Designing a minibinder against a PilT domain protein

The site on this PilT domain protein from Pseudomonadota mixes acidic side chains and an arginine with exposed leucine, methionine and tryptophan, mostly on helices. A binder has to cover the greasy groups while leaving the neighbouring charges either paired or wet. Every structure and outcome here comes from computational prediction, and none has been tested by experiment.

Target sequence: MLIICDTHILLFWADCRERLTITAQQAVEHGLTDGKLACAAISFWEIALLFRKNRLVLPAQHTSASYMDDIVMSLELQILSITPAIAALAESGIIPHDDPGDRLIAATAIAHQAPLITADKKLHSIPGLRCIW

Starting binder sequence, 64 residues: RRRFIIRVRDYPPYFPNIDEDDEDLELELVFLGIRNGYAYFRYRYKGRFEFVRLPEEEFERLLQ

Structure prediction before any mutation:
Amino acid sequence: MLIICDTHILLFWADCRERLTITAQQAVEHGLTDGKLACAAISFWEIALLFRKNRLVLPAQHTSASYMDDIVMSLELQILSITPAIAALAESGIIPHDDPGDRLIAATAIAHQAPLITADKKLHSIPGLRCIW
Amino acid sequence: RRRFIIRVRDYPPYFPNIDEDDEDLELELVFLGIRNGYAYFRYRYKGRFEFVRLPEEEFERLLQ
């Protein structure tokens, strides 16, 4: 069974593991050892946007893309595409979240029947979505 | 999956976070793949998962 990381989980693991709960850290490590970690493709656009808006500072010797390549490779991430079904689910009204990126991430997790590691309390209350934090 | 045993002192530029007292330490590197000219590895150090990338030419030396 896949375990899906939201955008902030990828960043915390890469740069700030202490911000993960013990439960979230164990879920990432379990998924890593079984080769079952995944993310929604939209997370990479969100990370690039954070760098462009100066909400994150690139480490030395990195571009935005090479930073994200390190994450993909180190976590052996499966990158889950936005299918027509996932896009429709994200905008169906069953995911009441203001941020379209978060709706796409939640819809991806629901469609794959996979738990989502996320600190976002708004996502924890969505029927059909199992959240880990 | 391929695993490599290396000694830290033989690759010091790639392991700057390993304590100087541990330079004779042997690490078991788990190969994760190659991307954009780099070979990526996972290892454990002091109970934590750690990650490293080596230029592909350095990885070729491990294969010999």
């Amino acid at each position: 069974m896949l375990i899906i990381c939201d955008t902030h989980i990828l960043l915390f693991w890469a740069d700030c593991r202490e911000r993960l709960t013990i439960t979230a850290q164990q879920a990432v490590e379990h998924g890593l050892t079984d080769g079952k970690l995944a993310c929604a493709a939209i997370s990479f656009w969100e990370i690039a946007l954070l760098f462009r808006k100066n909400r994150l500072v690139l480490p030395a010797q990195h571009t935005s893309a090479s930073y994200m390549d390190d994450i993909v490779m180190s976590l052996e991430l499966q990158i889950l595409s936005i299918t027509p079904a996932i896009a429709a689910l994200a905008e169906s009204g069953i995911i009441p979240h203001d941020d379209p990126g978060d709706r796409l991430i939640a819809a991806t997790a629901i469609a794959h029947q996979a738990p989502l590691i996320t600190a976002d309390k708004k996502l924890h209350s969505i029927p059909g979505l199992r959240c880990i934090w | 999956r391929r695993r490599f045993i290396i000694r830290v002192r033989d690759y010091p530029p790639y392991f700057p976070n390993i304590d100087e007292d541990d330079e004779d330490l042997e690490l078991e590197l788990v190969f994760l793949g190659i991307r954009n000219g780099y070979a990526y590895f996972r290892y454990r150090y002091k109970g934590r998962f750690e990650f490293v990338r080596l230029p592909e030419e350095e990885f070729e030396r491990l294969l010999q």

The binder meets the site mainly with strands 2, 3 and 4. Each round alters the working design, the best so far, and is judged against it. Substitutions are always in the binder, and both chains have an L32.

Round 1 makes R35Y, R42Y and F49L. Binder R35, on strand 2, rests on target D69 and M73 and forms a salt bridge with D69. R42, on strand 3, touches target L32 and pairs with E76. F49, on strand 4, lies against target E29 and L32, with a backbone hydrogen bond to R17. With these introduced, predicted affinity falls sharply. The variant has no reliable placement on the target, perhaps because tyrosine cannot replace either ion pair.

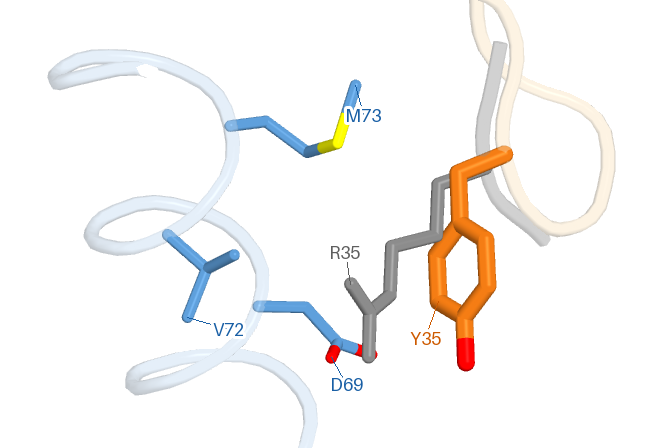
R35Y overlaid on the earlier pose by target D69, V72 and M73, with the old side chain gray, the new one orange and the target blue. Dashes in these pictures mark polar contacts in a single prediction; some don't hold up in repeat predictions, and the text doesn't count them.

Round 2 makes R1Y, R35E and F49W. Binder R1, in a loop, pairs with target E76, R35 with D69, and F49 covers target E29 and L32. The predicted verdict is a badly impaired binder. No dependable complex emerges, though repulsion between the new glutamate and target D69 is a plausible contributor.

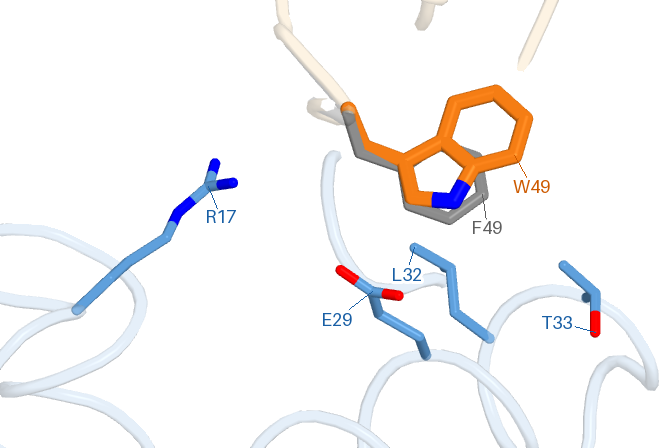
F49W overlaid on the earlier pose by target R17, E29, L32 and T33.

Round 3 makes R35M, F51Y and R53Y. Besides the R35 pairing with target D69, this alters strand 4, where F51 sits against target W13, L32 and S74 and R53 bridges to D70. The set is predicted to be strongly affinity-reducing. Its binding mode is unresolved, but both target aspartates lose a positive partner, which may explain the drop.

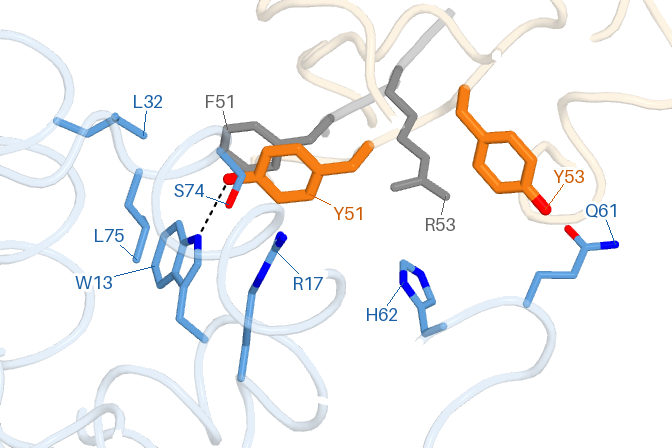
F51Y and R53Y with target W13, R17, L32 and S74.

Round 4 makes I6V on strand 1 and F59Y on helix 1, where neither original residue keeps contact with the target. Swapping these in is expected to leave an about equally good binder. The new side chains also stay off the interface, which probably explains the indifference. They are not kept.

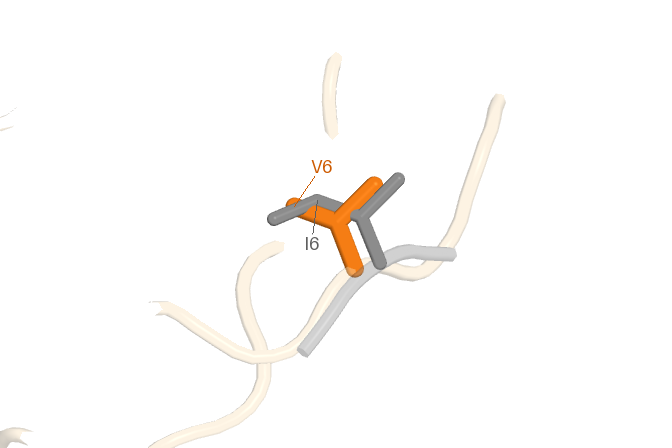
I6V, with no target residue close enough to draw.

Round 5 makes N17D and R35S. Binder N17 is a loop residue with no lasting target contact, while R35 lies on target D69 and M73. Set against the working design, the variant is a weaker binder in prediction. Its position is uncertain. Suspicion falls on serine, which is short and uncharged, although an indirect effect of N17D cannot be excluded.

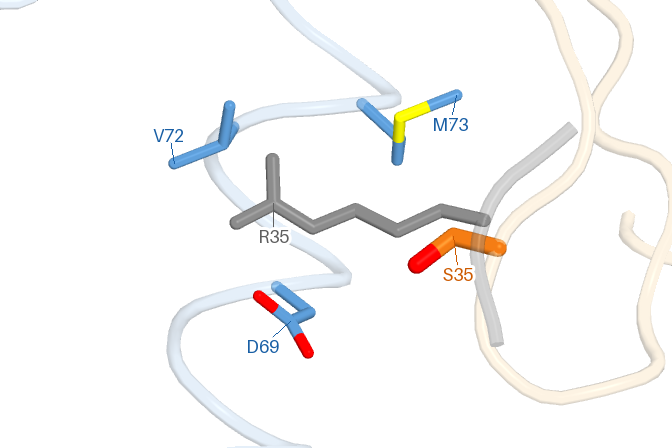
R35S with target D69, V72 and M73.

Round 6 makes R35H and Y40I. Both old residues touch target M73; R35 also pairs with D69, and Y40, on strand 3, leans on D70 and hydrogen bonds to it. Modelled affinity drops steeply. No trustworthy arrangement is found. Histidine is mostly neutral and isoleucine has no hydroxyl, so both aspartates may be left poorly served.

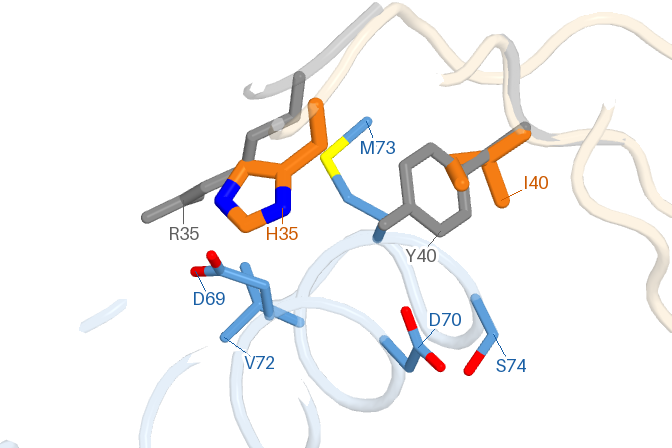
R35H and Y40I overlaid on the earlier pose by target D69, D70, M73 and S74.

Round 7 makes R35N, N36H and F51Q. Binder R35 and the loop residue N36 both engage target D69, and F51 covers target W13, L32 and S74. The computed verdict is a greatly impaired binder. It does not dock convincingly, possibly because the grip on D69 is disturbed just as an aromatic ring gives way to a polar amide.

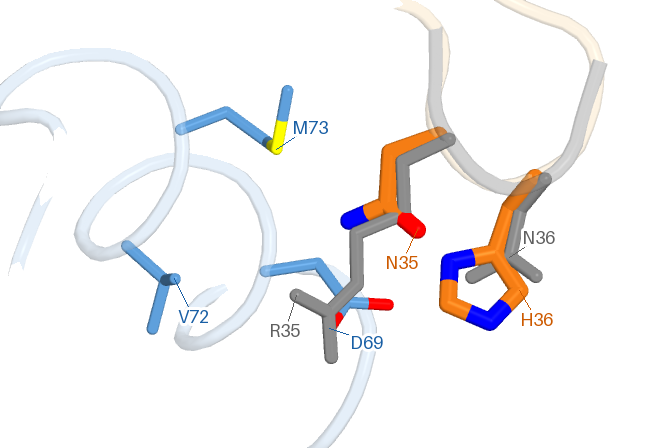
R35N and N36H overlaid on the earlier pose by target D69, V72 and M73.

Round 8 makes Y40W, R42K and F51L. Binder Y40 contacts target D70 and M73, R42 contacts target L32 and E76, and F51 contacts target W13, L32 and S74. Prediction marks the combination as heavily affinity-reducing, and it yields no credible pose. The charge and binder R35 are both preserved, so side-chain shape or the lost Y40 hydroxyl probably matters too.

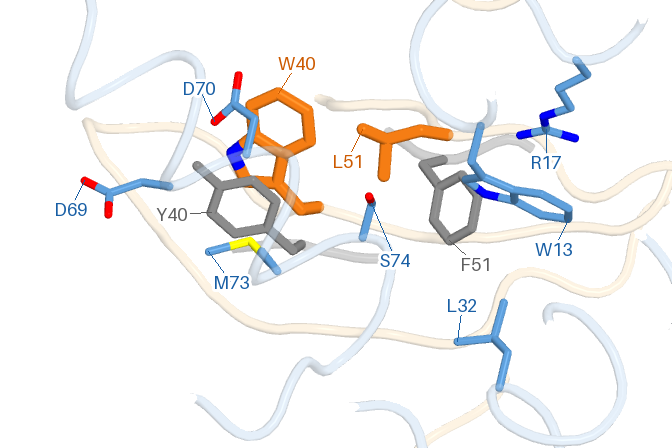
Y40W and F51L with target W13, L32, D70, M73 and S74.

Round 9 makes R35S, F49Y and R53L. The binder arginines pair with target D69 and D70, and F49 rests on target E29 and L32. Swapping these in is expected to leave a far weaker binder. There is no firm structure to inspect, but as in round 3, both aspartates are deprived of their counter-charges.

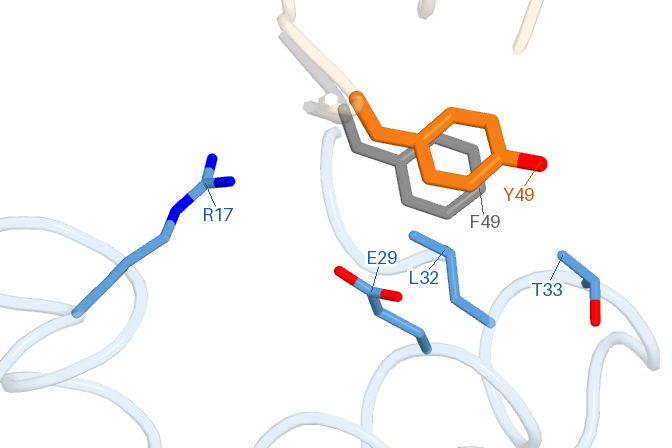
F49Y overlaid on the earlier pose by target R17, E29, L32 and T33.

Round 10 makes L32Y, R42V and F49Y. Binder L32, on strand 2, lies against target S74 and E76, R42 pairs with E76, and F49 shares target L32 with R42. Against the working design, this is a much weaker predicted binder. Its placement is unreliable. Valine gives up the salt bridge and tyrosine might crowd S74, but the effects cannot be separated.

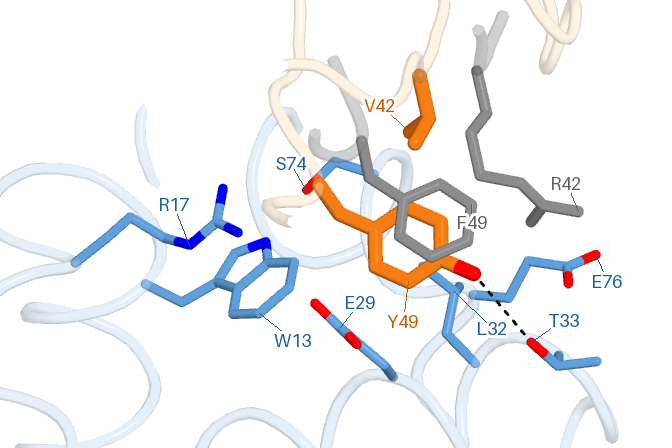
F49Y and R42V with target R17, E29, L32, T33 and E76.

Round 11 makes L32H and R35K. Binder L32 touches target S74 and E76, and R35 has its packing on target D69 and M73 along with the D69 salt bridge. With these introduced, predicted affinity rises, and the variant becomes the working design. H32 hydrogen bonds to the backbone of target M73 and S74 and still touches E76. K35 keeps the packing on D69 and M73 without the salt bridge. Binder R1 also gains hydrogen bonds to the backbone of target L32 and T33 and settles against E76. The added bonds may account for the gain, and lysine suggests that a long, positive side chain can serve at 35 without a direct ion pair.

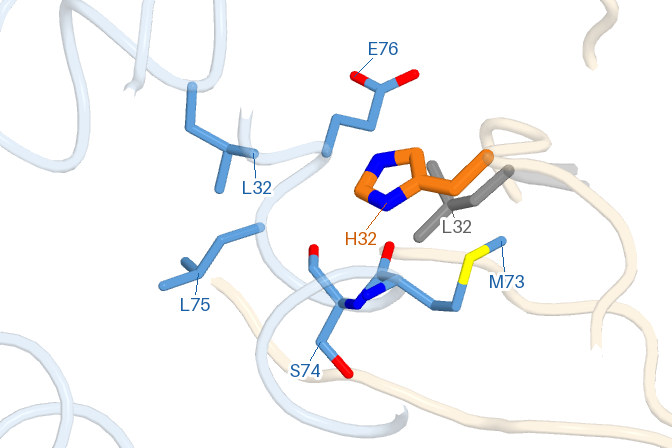
L32H with target M73, S74, L75 and E76.

Round 12 makes H32L, E50D and F51W. Binder H32 holds the backbone of target M73 and S74, E50 on strand 4 only grazes target R17, and F51 now touches target W13, L32, S74 and L75. The predicted verdict is an improved binder, and all three substitutions carry forward. D50 forms a salt bridge with target R17, W51 lies against D70 and S74, and the restored leucine returns to S74 and E76. The hydrogen bonds from H32 disappear, as do the contacts R1 gained in round 11, so they appear dispensable. The shorter acid may place its charge better for R17, though the larger ring could also contribute.

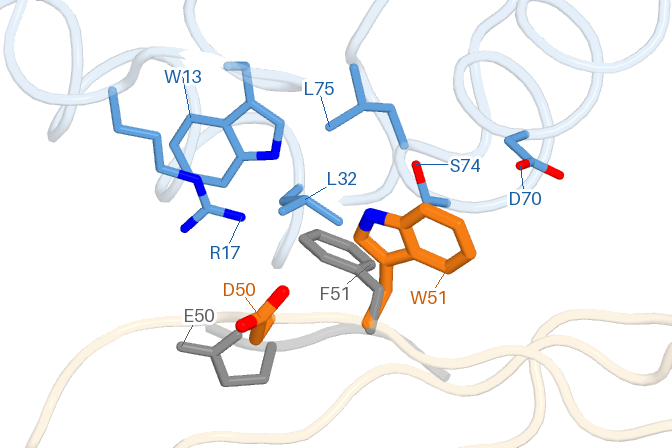
F51W and E50D with target W13, R17, L32, D70 and S74.

Round 13 makes G33W, K35L and R48E. Binder G33, on strand 2, just brushes target M73, K35 lies on D69 and M73, and R48, on strand 4, sits near the like charge of target R17. The set is computed to be severely affinity-reducing. No clear binding geometry remains. Any benefit of an acid near R17 may be swamped by the bulk at 33 or the lost charge at 35.

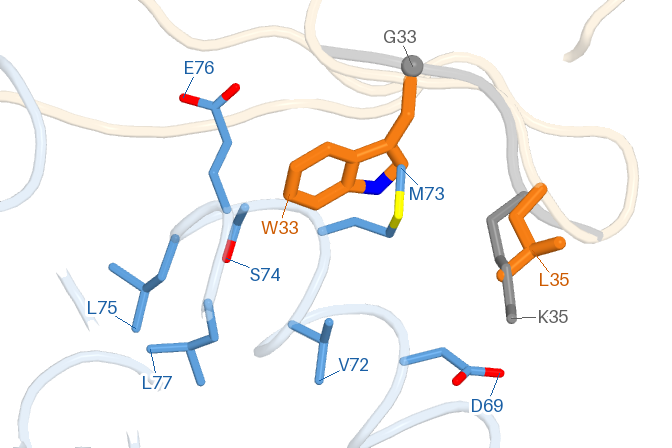
K35L and G33W overlaid on the earlier pose by target D69, M73, S74 and E76.

Round 14 makes L32T, R48S and W51K. Binder L32 and W51 both touch target S74, along with E76 and D70 respectively, and R48 is close to target R17. Swapping these in should, by prediction, leave a much weaker binder. The complex is poorly defined. Losing the leucine and the indole around S74 likely outweighs any relief of repulsion.

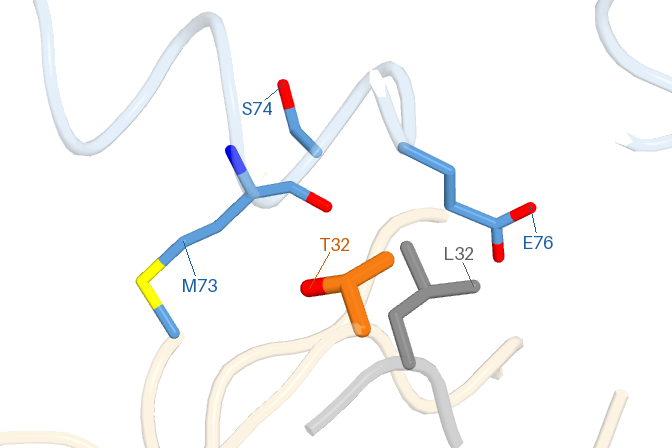
L32T with target M73, S74 and E76.

Round 15 makes P16T, F49Y and R53K. Binder P16 is in a loop with no persistent target contact, F49 covers target E29 and L32, and R53 rests on and pairs with D70. Set against the working design, the variant is a stronger predicted binder and replaces it. Y49 keeps the old contacts, including the backbone hydrogen bond to target R17, and extends to T33. K53 retains its hold on D70, while T16 stays clear of the target. The longer reach of tyrosine may help. F49Y also appears in rounds 9 and 10, so those losses probably reflect its companions or the earlier background.

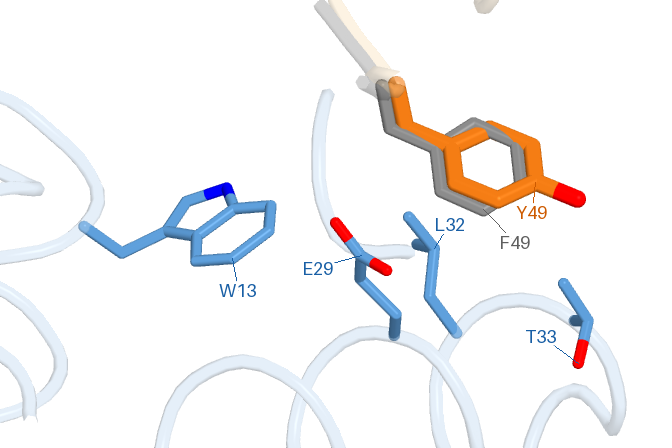
F49Y with target W13, E29, L32 and T33.

Round 16 makes K35L and K53D. Binder K35 lies on target D69 and M73, and K53 pairs with D70. With these introduced, predicted affinity falls a long way, and the working design stands. The variant finds no convincing pose, plausibly because two positive charges leave the acidic patch and a negative one arrives.

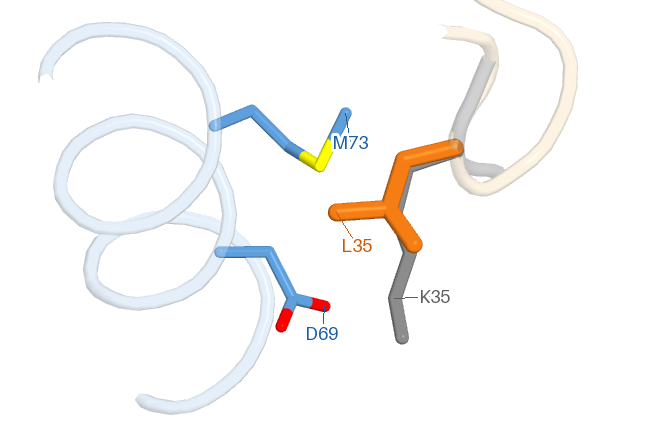
K35L overlaid on the earlier pose by target D69 and M73.

The best design overall comes from round 15. It carries P16T, R35K, F49Y, E50D, F51W and R53K, has a confidently modelled interface, and is predicted to bind far better than the start.

Final binder sequence: RRRFIIRVRDYPPYFTNIDEDDEDLELELVFLGIKNGYAYFRYRYKGRYDWVKLPEEEFERLLQ

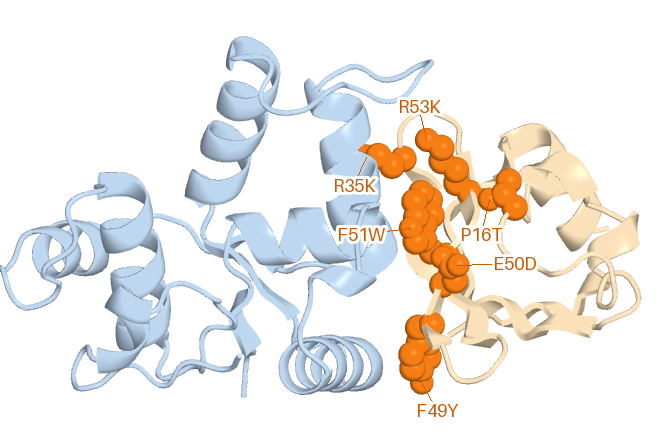
The final complex, with the target pale blue, the binder pale orange and side chains that differ from the start as orange spheres.

For this target, the predictions favor long, positive side chains facing the acids: lysine or arginine at binder 35 and 53, beside target D69 and D70, and arginine at 1 and 42, beside E76. Binder N36 and Y40 supply hydrogen bonds to the same aspartates, and an aspartate at 50 answers target R17. The favored packing comes from an aromatic ring at binder 49, tyrosine in the best design, over target E29, L32 and T33, and another at 51, tryptophan in the best design, over D70 and S74. Leucine or histidine fits at binder 32.

The predictions argue against neutral or acidic residues at binder 35 and 53, and against trading the rings at 49 and 51 for non-aromatic side chains. Because substitutions always come in groups here, these preferences are inferred from combinations, and no single one is shown to cause a gain or loss.